Engineer: The target is an HNH nuclease domain-containing protein from Dorea, and the site mixes oily side chains with charges of both signs. How does a nanobody cover the oily parts without stranding a charge away from water?

The target sequence: MEEAEFPKCRIYLPTARKLQSRNIKIRYKTLRDVSNRFISRKDVRKYIFEQKGKKCYLCGSEKDLQIDHIISVYKGAKEMISCDIINSYGNLMPICRKCNAQKSVEEL

The starting nanobody: QVQLQESGGGLVQAGGSLRLSCAASGSIGKYAVMTWYRQAPGKQREWVATMLGDGSKFYASSVEGRFTLSRDNAKNTVYLQMNSLKPEDTAVYYCNLNQGHRSYWGQGTQVTVSS

Predicted structure:
């Protein structure tokens, strides 16, 4: 039967208003803060690693795993992609610290 | 290295349909993310739709229900089927590939929807 639903990234109205700001710096800081809190949740981490495996999706390493946004938080803010999509199950993947650091550099 | 080529744009009347193609040459990774963006004159580039390597698909609310992603793995091509087109859909459409710490862009294809 159906498994537990993926946790929701809930945001309150003041945060929702900042995500619609015309200022990309405000949108990015806001989306980054919300997204970092979301992917740090124990239930989110447990769900992702149980369902998608405990290994880096880029190199296969099982060490120092984090959660990566396939569409980056910066792209989400820049292109005004909703927080619901950026923090959706389909956009989150296990990634090792090494690959995550390298990916961030290449996106700049 | 990967090169992307968009095709399928053109002029169409409101209510019409077009199918865009994004063909990739070179090696495409298992977890590559293919994204369509569009940009109208004088406006910021807008996210349209994304397909993950596992076939998961996501759409902007402005196009959901009208646009559909599909993929032909044998041809390394992602398609964007655009139905019920509106003048507001007029833009240059770009495909983007993210894989292996790299981001690749096509040159874009013009879609013009007349009323």
């Amino acid at each position: 039967m159906e498994e537990a639903e993926f946790p929701k990234c809930r945001i309150y109205l003041p945060t929702a208003r900042k995500l619609q700001s015309r200022n990309i710096k405000i949108r990015y800081k806001t989306l980054r803060d919300v997204s970092n809190r979301f992917i740090s949740r124990k239930d989110v981490r447990k769900y992702i690693f149980e369902q998608k495996g405990k290994k880096c999706y880029l190199c296969g390493s099982e060490k120092d795993l984090q959660i990566d946004h396939i569409i980056s938080v910066y792209k989400g803010a820049k292109e005004m992609i909703s927080c619901d999509i950026i923090n959706s199950y389909g956009n989150l993947m296990p990634i090792c610290r090494k690959c995550n650091a390298q990916k961030s550099v290449e996106e700049l | 290295q990967v090169q992307l080529q968009e095709s399928g744009g053109g002029l169409v009347q409101a209510g019409g349909s077009l199918r865009l193609s994004c063909a990739a040459s070179g090696s495409i990774g298992k977890y590559a993310v293919m994204t369509w963006y569009r940009q109208a004159p004088g406006k910021q580039r807008e996210w349209v739709a994304t397909m993950l390597g596992d076939g998961s698909k996501f759409y902007a609310s402005s196009v959901e229900g009208r646009f559909t992603l599909s993929r032909d793995n044998a041809k390394n091509t992602v398609y964007l089927q655009m139905n019920s087109l509106k003048p507001e859909d007029t833009a240059v459409y770009y495909c983007n590939l993210n894989q292996g710490h790299r981001s690749y862009w096509g040159q874009g294809t013009q879609v013009t929807v007349s009323s």

Analyst: We can compare mutants with the baseline, the best design so far. All structures and effects here are model predictions, untested by experiment. Numbering runs sequentially along each chain, without an antibody scheme.

Engineer: What do the binder mutations Phe58Asp and Arg102Tyr do together?

Analyst: Phe58 in CDR2 rests on target Ile85, while Arg102 in CDR3 has no consistent partner. The mutant ranks worse, and its placement is uncertain. A carboxylate probably suits isoleucine poorly, but either mutation could be responsible.

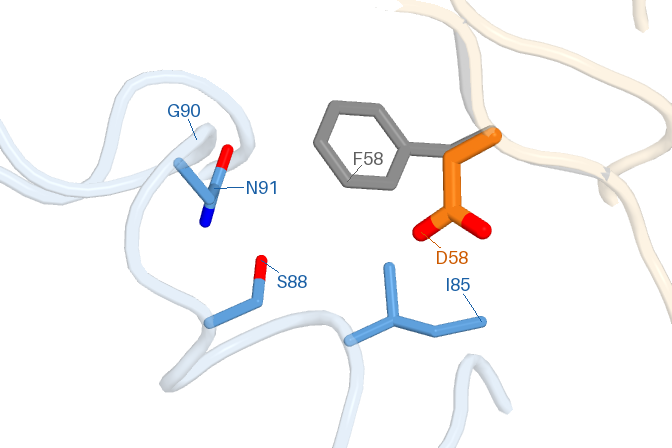
Phe58Asp overlaid on the baseline pose, with the old side chain gray, the new orange, and target Ile85, Ser88, Gly90 and Asn91 blue. Each close-up shows one of several predicted models, with close polar atoms joined by dashes; the text follows the consensus of the predictions, so the two can differ.

Engineer: And Tyr31Gly with Gly100Ala?

Analyst: Tyr31 in CDR1 touches target Met93; Gly100 in CDR3 makes no lasting contact. The pair is expected to hurt and yields no reliable pose. Losing the ring may matter, though the effects aren't separated.

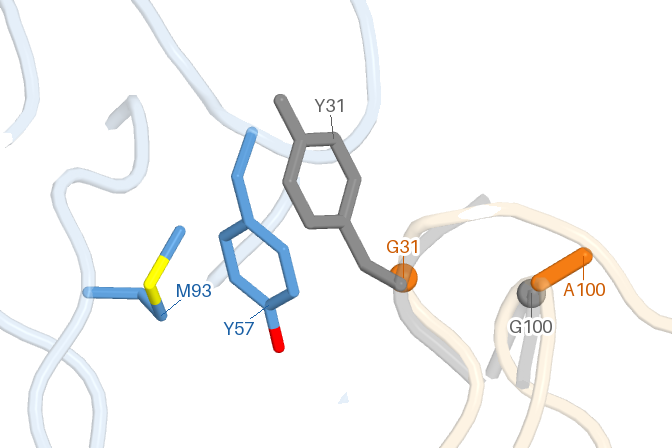
Tyr31Gly and Gly100Ala overlaid on the baseline pose, with target Tyr57 and Met93.

Engineer: What about His101Gly?

Analyst: This CDR3 histidine lies against target Leu58, Cys99, Gln102 and Lys103. Glycine is predicted to diminish binding. No dependable pose emerges, plausibly because no side chain remains to fill that space.

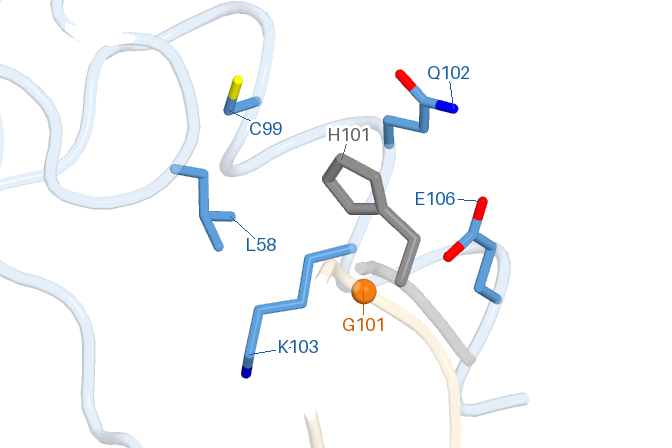
His101Gly beside target Leu58, Cys99, Gln102 and Lys103.

Engineer: And His101Asp?

Analyst: It replaces the same histidine contacts, and it also ranks worse. The geometry is unresolved, but a short acid seems a poor match here.

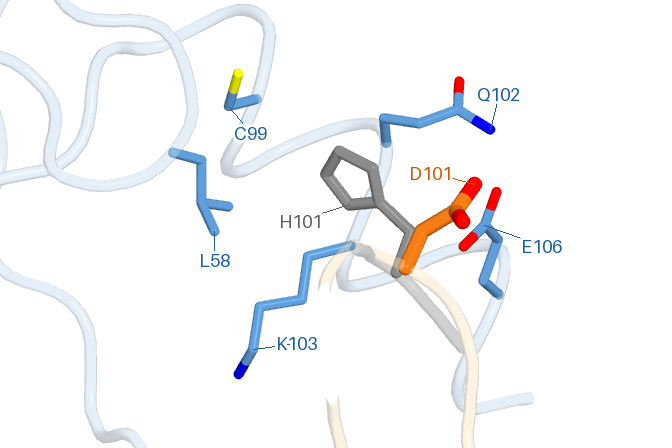
His101Asp overlaid on the baseline pose, near target Leu58, Gln102 and Glu106.

Engineer: How does Leu52Glu fare?

Analyst: Leu52 in CDR2 covers target Gly90. Glutamate is expected to hurt badly. The binder can't be placed with confidence; the cost of burying a charge is a likely explanation.

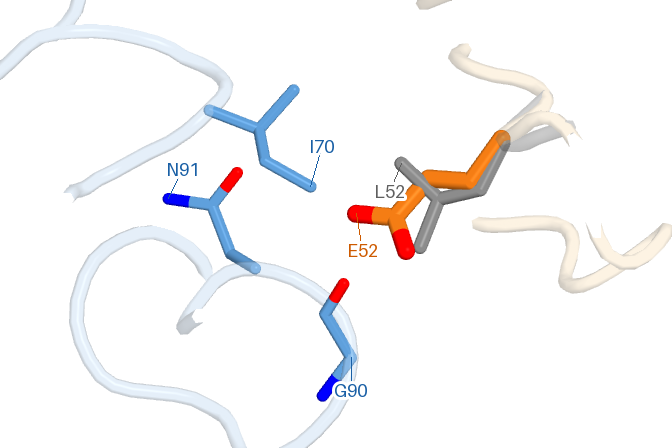
Leu52Glu overlaid on the baseline pose, near target Ile70, Gly90 and Asn91.

Engineer: What about His101Arg?

Analyst: Again the histidine against target Leu58, Cys99, Gln102 and Lys103 is replaced. Arginine is predicted to boost binding greatly, and this becomes the baseline. It forms a salt bridge with target Asp68, lies along Leu58 and Ile95, and hydrogen-bonds to Asn100 and the backbones of Asn100 and Gln102. Its own backbone bonds to target Ser104. Binder Asn98 and Ser103 also gain contact with target Ile70 and Glu106, respectively. Arginine's length probably lets it cross the oily residues and deliver a positive charge to the acid.

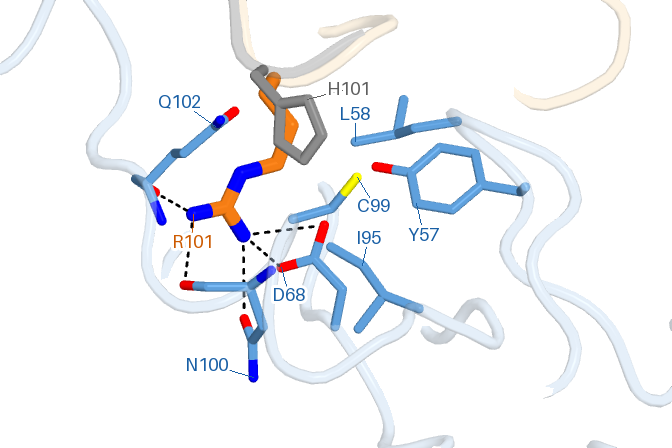
His101Arg, with the old binder overlaid on the new pose, among target Leu58, Asp68, Ile95 and Asn100.

Engineer: And Tyr31Leu with Asn98Tyr?

Analyst: Binder Tyr31 meets target Met93, while Asn98 in CDR3 touches target Ile70 and hydrogen-bonds to Lys75. The mutant ranks far worse. Leucine reaches target Tyr57 and Met93, and tyrosine lies against Ile70, Ile71 and Lys75 without that hydrogen bond. The binder shifts, parting its Val33 from target Ile70 and its Arg101 from target Leu58. Bulk at 98 may be the cause, but neither mutation is isolated.

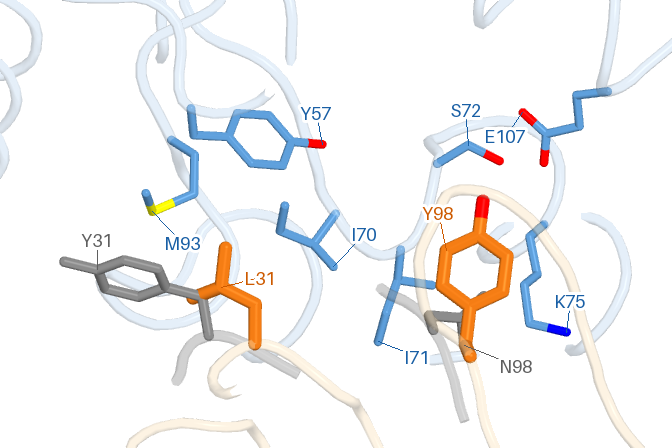
Tyr31Leu and Asn98Tyr with target Tyr57, Ile70, Lys75 and Met93.

Engineer: What happens with Asn96Ile plus Arg101Phe?

Analyst: In CDR3, Asn96 hydrogen-bonds to target Lys75, and Arg101 holds the network around target Asp68. The pair is predicted to diminish binding sharply, leaving no trustworthy pose. Neither new side chain can make those polar bonds, which probably explains it.

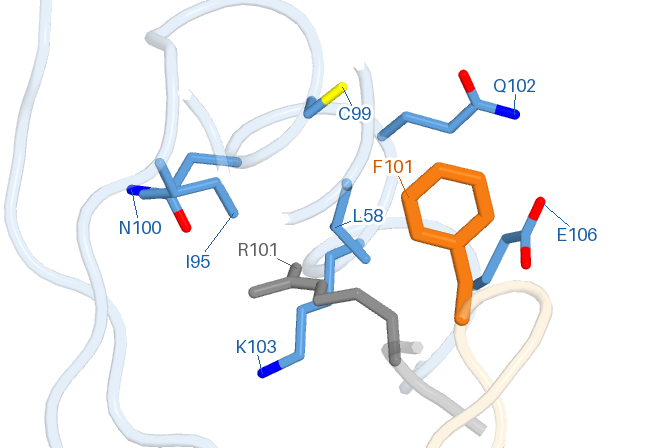
Arg101Phe near target Leu58, Ile95 and Asn100.

Engineer: And Leu52Phe plus Asn98Glu?

Analyst: The leucine sits on target Gly90, and the asparagine meets target Ile70 and Lys75. This mutant ranks better, so both mutations join Arg101 in the baseline. Phenylalanine spreads over target Ile71, Ile85, Gly90 and Asn91. Glutamate forms a salt bridge with target Lys75, though it nears the like-charged Glu106. Fuller packing, charge pairing or both could account for the gain.

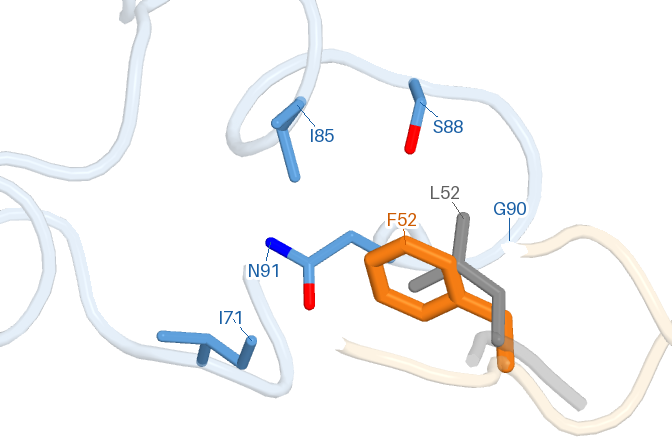
Leu52Phe among target Ile71, Ile85, Gly90 and Asn91.

Engineer: What does Tyr31His do?

Analyst: It swaps the ring resting on target Met93 and ranks about the same, so tyrosine stays. Histidine touches target Tyr57 and Met93, while binder Ser103 loses its packing against target Glu106. A smaller ring apparently suffices.

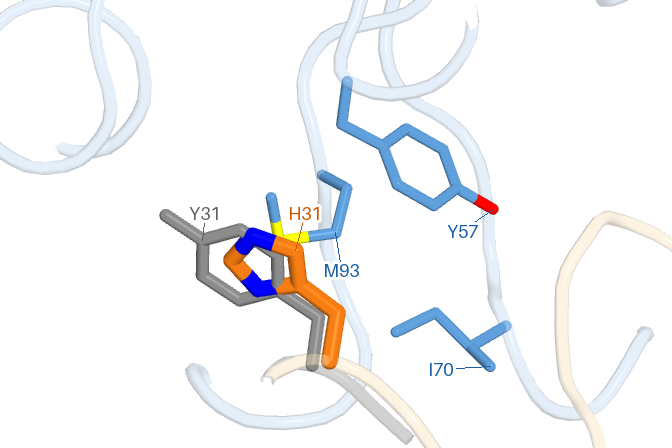
Tyr31His beside target Tyr57, Ile70 and Met93.

Engineer: And Glu98Tyr?

Analyst: The glutamate pairs with target Lys75, close to Glu106. Tyrosine is expected to hurt considerably. It contacts target Ile70, Ile71 and Lys75, but the pose moves, the salt bridge disappears, and binder Asn96 loses its bond to that lysine. New contacts elsewhere seemingly can't compensate for depriving the lysine of these polar partners.

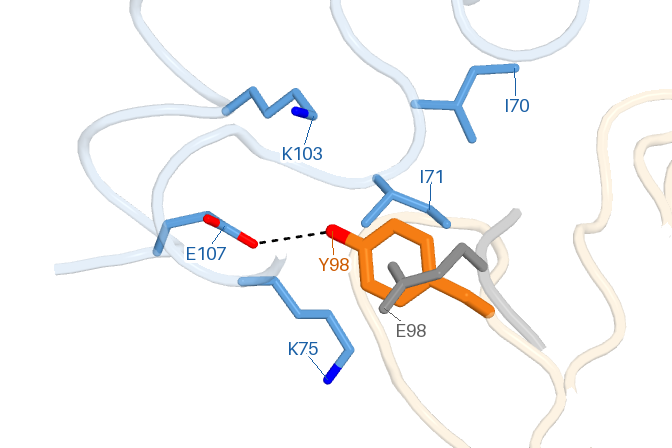
Glu98Tyr beside target Ile70, Ile71 and Lys75.

Engineer: How about Phe52Tyr?

Analyst: The phenylalanine contacts target Ile71, Ile85, Gly90 and Asn91. Adding a hydroxyl ranks far worse. The binder shifts, tyrosine only grazes target Gly90 and Asn91, and binder Arg101 loses its bond to target Gln102's backbone. This oily spot probably can't accommodate a polar tip.

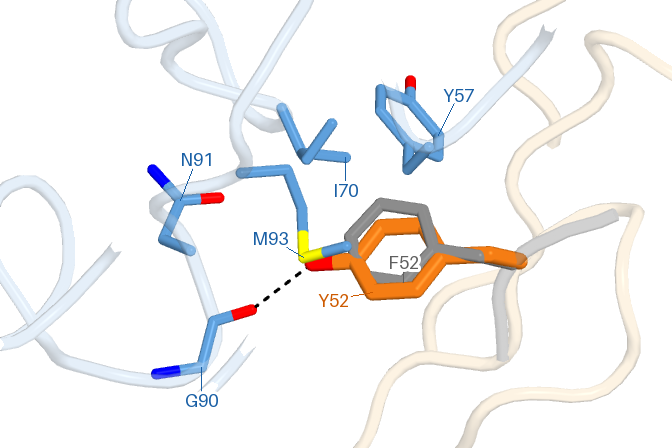
Phe52Tyr, with the old binder overlaid on the new pose, near target Ile70, Gly90 and Asn91.

Engineer: And Gly100Ala alone?

Analyst: Binder Gly100 now brushes target Leu58. Alanine is expected to make little difference and isn't kept. It only skims target Tyr57 and Leu58. That points toward Tyr31Gly as the trouble in the earlier pair, although the baseline has since changed.

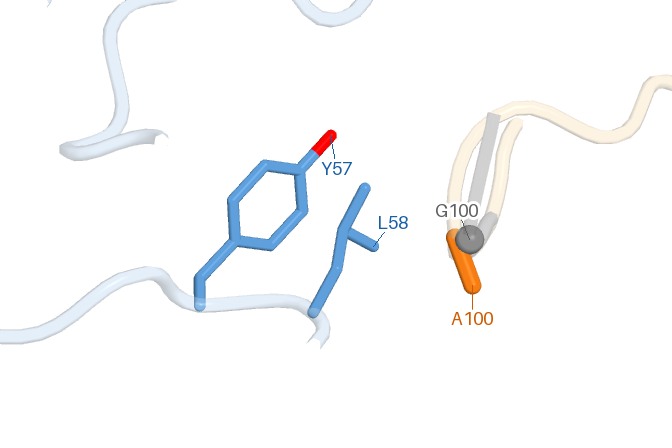
Gly100Ala near target Tyr57 and Leu58.

Engineer: What about Val33Tyr with Arg101Thr?

Analyst: Val33 in CDR1 nestles against target Ile70 and Ile71, and binder Arg101 pairs with target Asp68. The mutant is predicted to diminish binding greatly, with no settled pose. Crowding at 33, the loss of arginine's reach and charge, or both may be responsible.

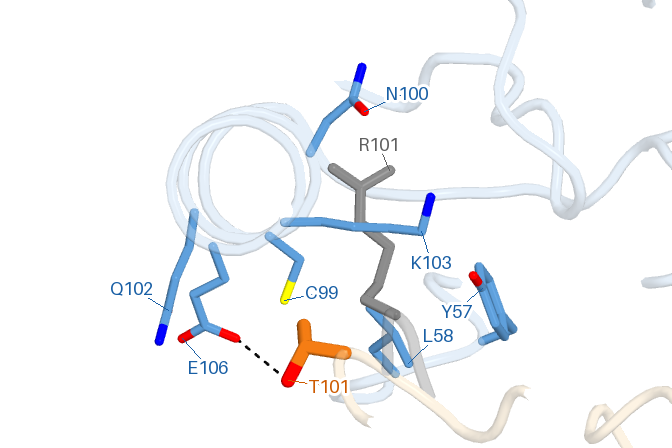
Arg101Thr near target Leu58, Asn100 and Gln102.

Engineer: And Gly100Phe?

Analyst: The glycine makes only glancing contact with target Leu58. Phenylalanine ranks about level, and the baseline stands. The ring lies against target Tyr57 and Leu58, and binder Tyr31 reaches target Lys52. The contacts don't explain why this extra packing brings no gain.

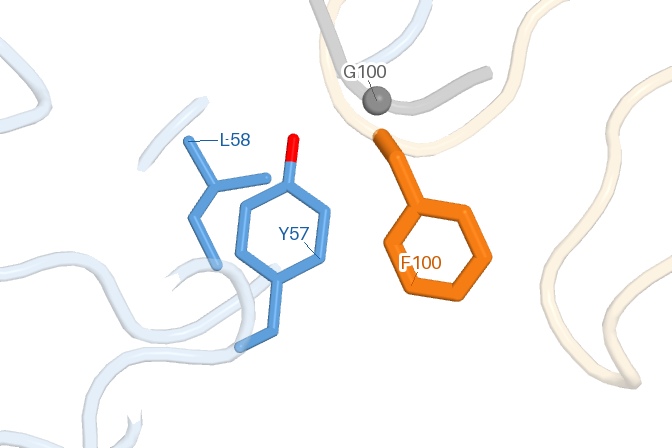
Gly100Phe beside target Tyr57 and Leu58.

Engineer: How do Tyr31Glu and Ser103Asn fare together?

Analyst: Binder Tyr31 leans on target Met93, while Ser103 in CDR3 hydrogen-bonds to target Lys75 and Glu106. The pair is expected to hurt severely, and its placement is unclear. An acid may suit 31 poorly, or asparagine may not fit where serine does.

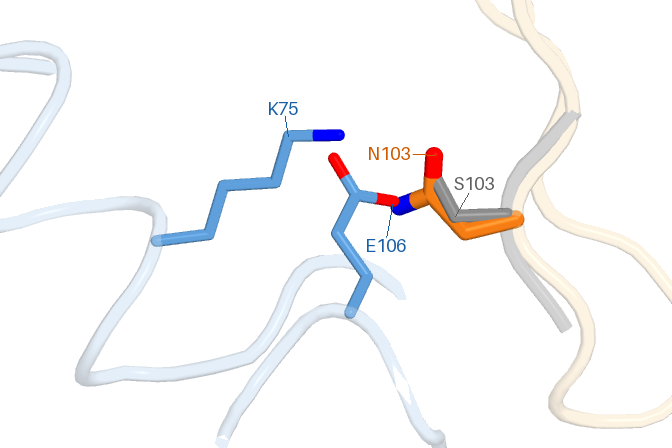
Ser103Asn overlaid on the baseline pose, with target Lys75 and Glu106.

Engineer: And Tyr31Asp?

Analyst: This removes the ring from target Met93, and it ranks worse. Aspartate touches target Tyr57 instead. Binder Arg101 gains other contacts but loses its salt bridge to target Asp68 and a hydrogen bond to Asn100, so part of the cost may be indirect.

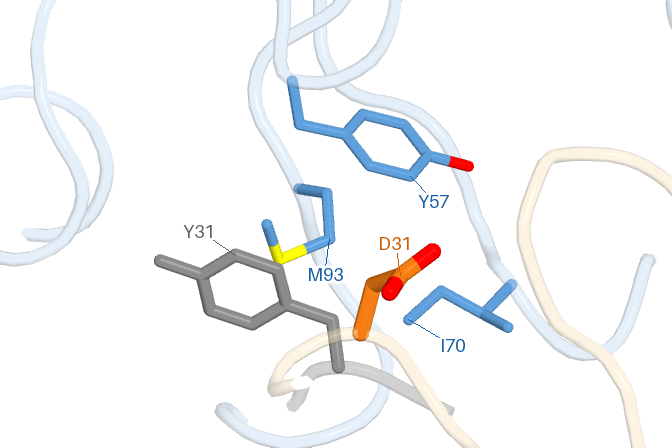
Tyr31Asp near target Tyr57, Ile70 and Met93.

Engineer: What does Phe58Leu do?

Analyst: The phenylalanine rests on target Ile85. Leucine is predicted to diminish binding substantially. It still touches that residue, but binder Phe52 loses target Ile71 and Ile85, and binder Arg101 sits less snugly against target Asp68. The ring at 58 may help hold the ring at 52 in place.

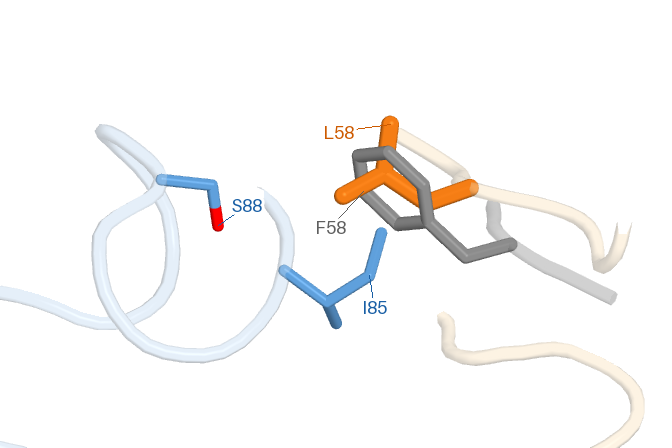
Phe58Leu beside target Ile85 and Ser88.

Engineer: Which design is best overall?

Analyst: The one carrying His101Arg, Leu52Phe and Asn98Glu. It ranks far better than the start, and its interface is confidently predicted.

Its sequence: QVQLQESGGGLVQAGGSLRLSCAASGSIGKYAVMTWYRQAPGKQREWVATMFGDGSKFYASSVEGRFTLSRDNAKNTVYLQMNSLKPEDTAVYYCNLEQGRRSYWGQGTQVTVSS

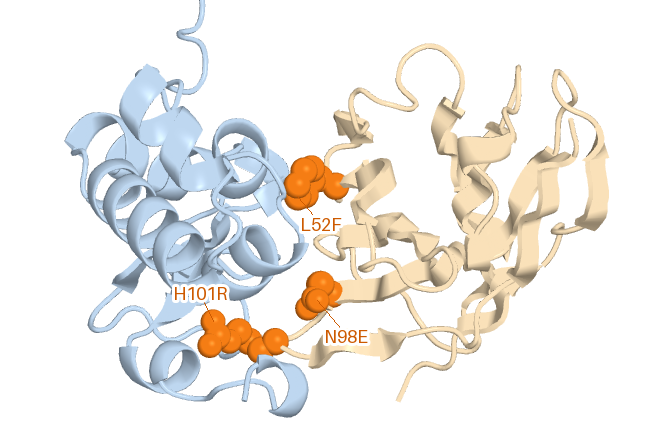
The whole final complex, target pale blue and binder pale orange, with binder Phe52, Glu98 and Arg101 as orange spheres.

Engineer: So what does this target want from a binder?

Analyst: Most clearly, the predictions favor arginine at binder position 101, reaching target Asp68 and nearby backbone groups. They favor phenylalanines at 52 and 58, which join binder Val33 and Trp47 in covering the target's isoleucines, and a ring at 31 against target Met93. Target Lys75 is best served by the binder's polar Asn96, Glu98 and Ser103, although the gain with Glu98 is never separated from that with Phe52. Framework Tyr37 and Arg45 meet target Glu79, but no mutant probes them.

They disfavor acids at binder positions 31, 52 and 101, glycine at 101, tyrosine at 52 or 98, and leucine at 58. Extra bulk at 100 appears neutral, and new packing is not expected to help when it displaces the partners of a target charge.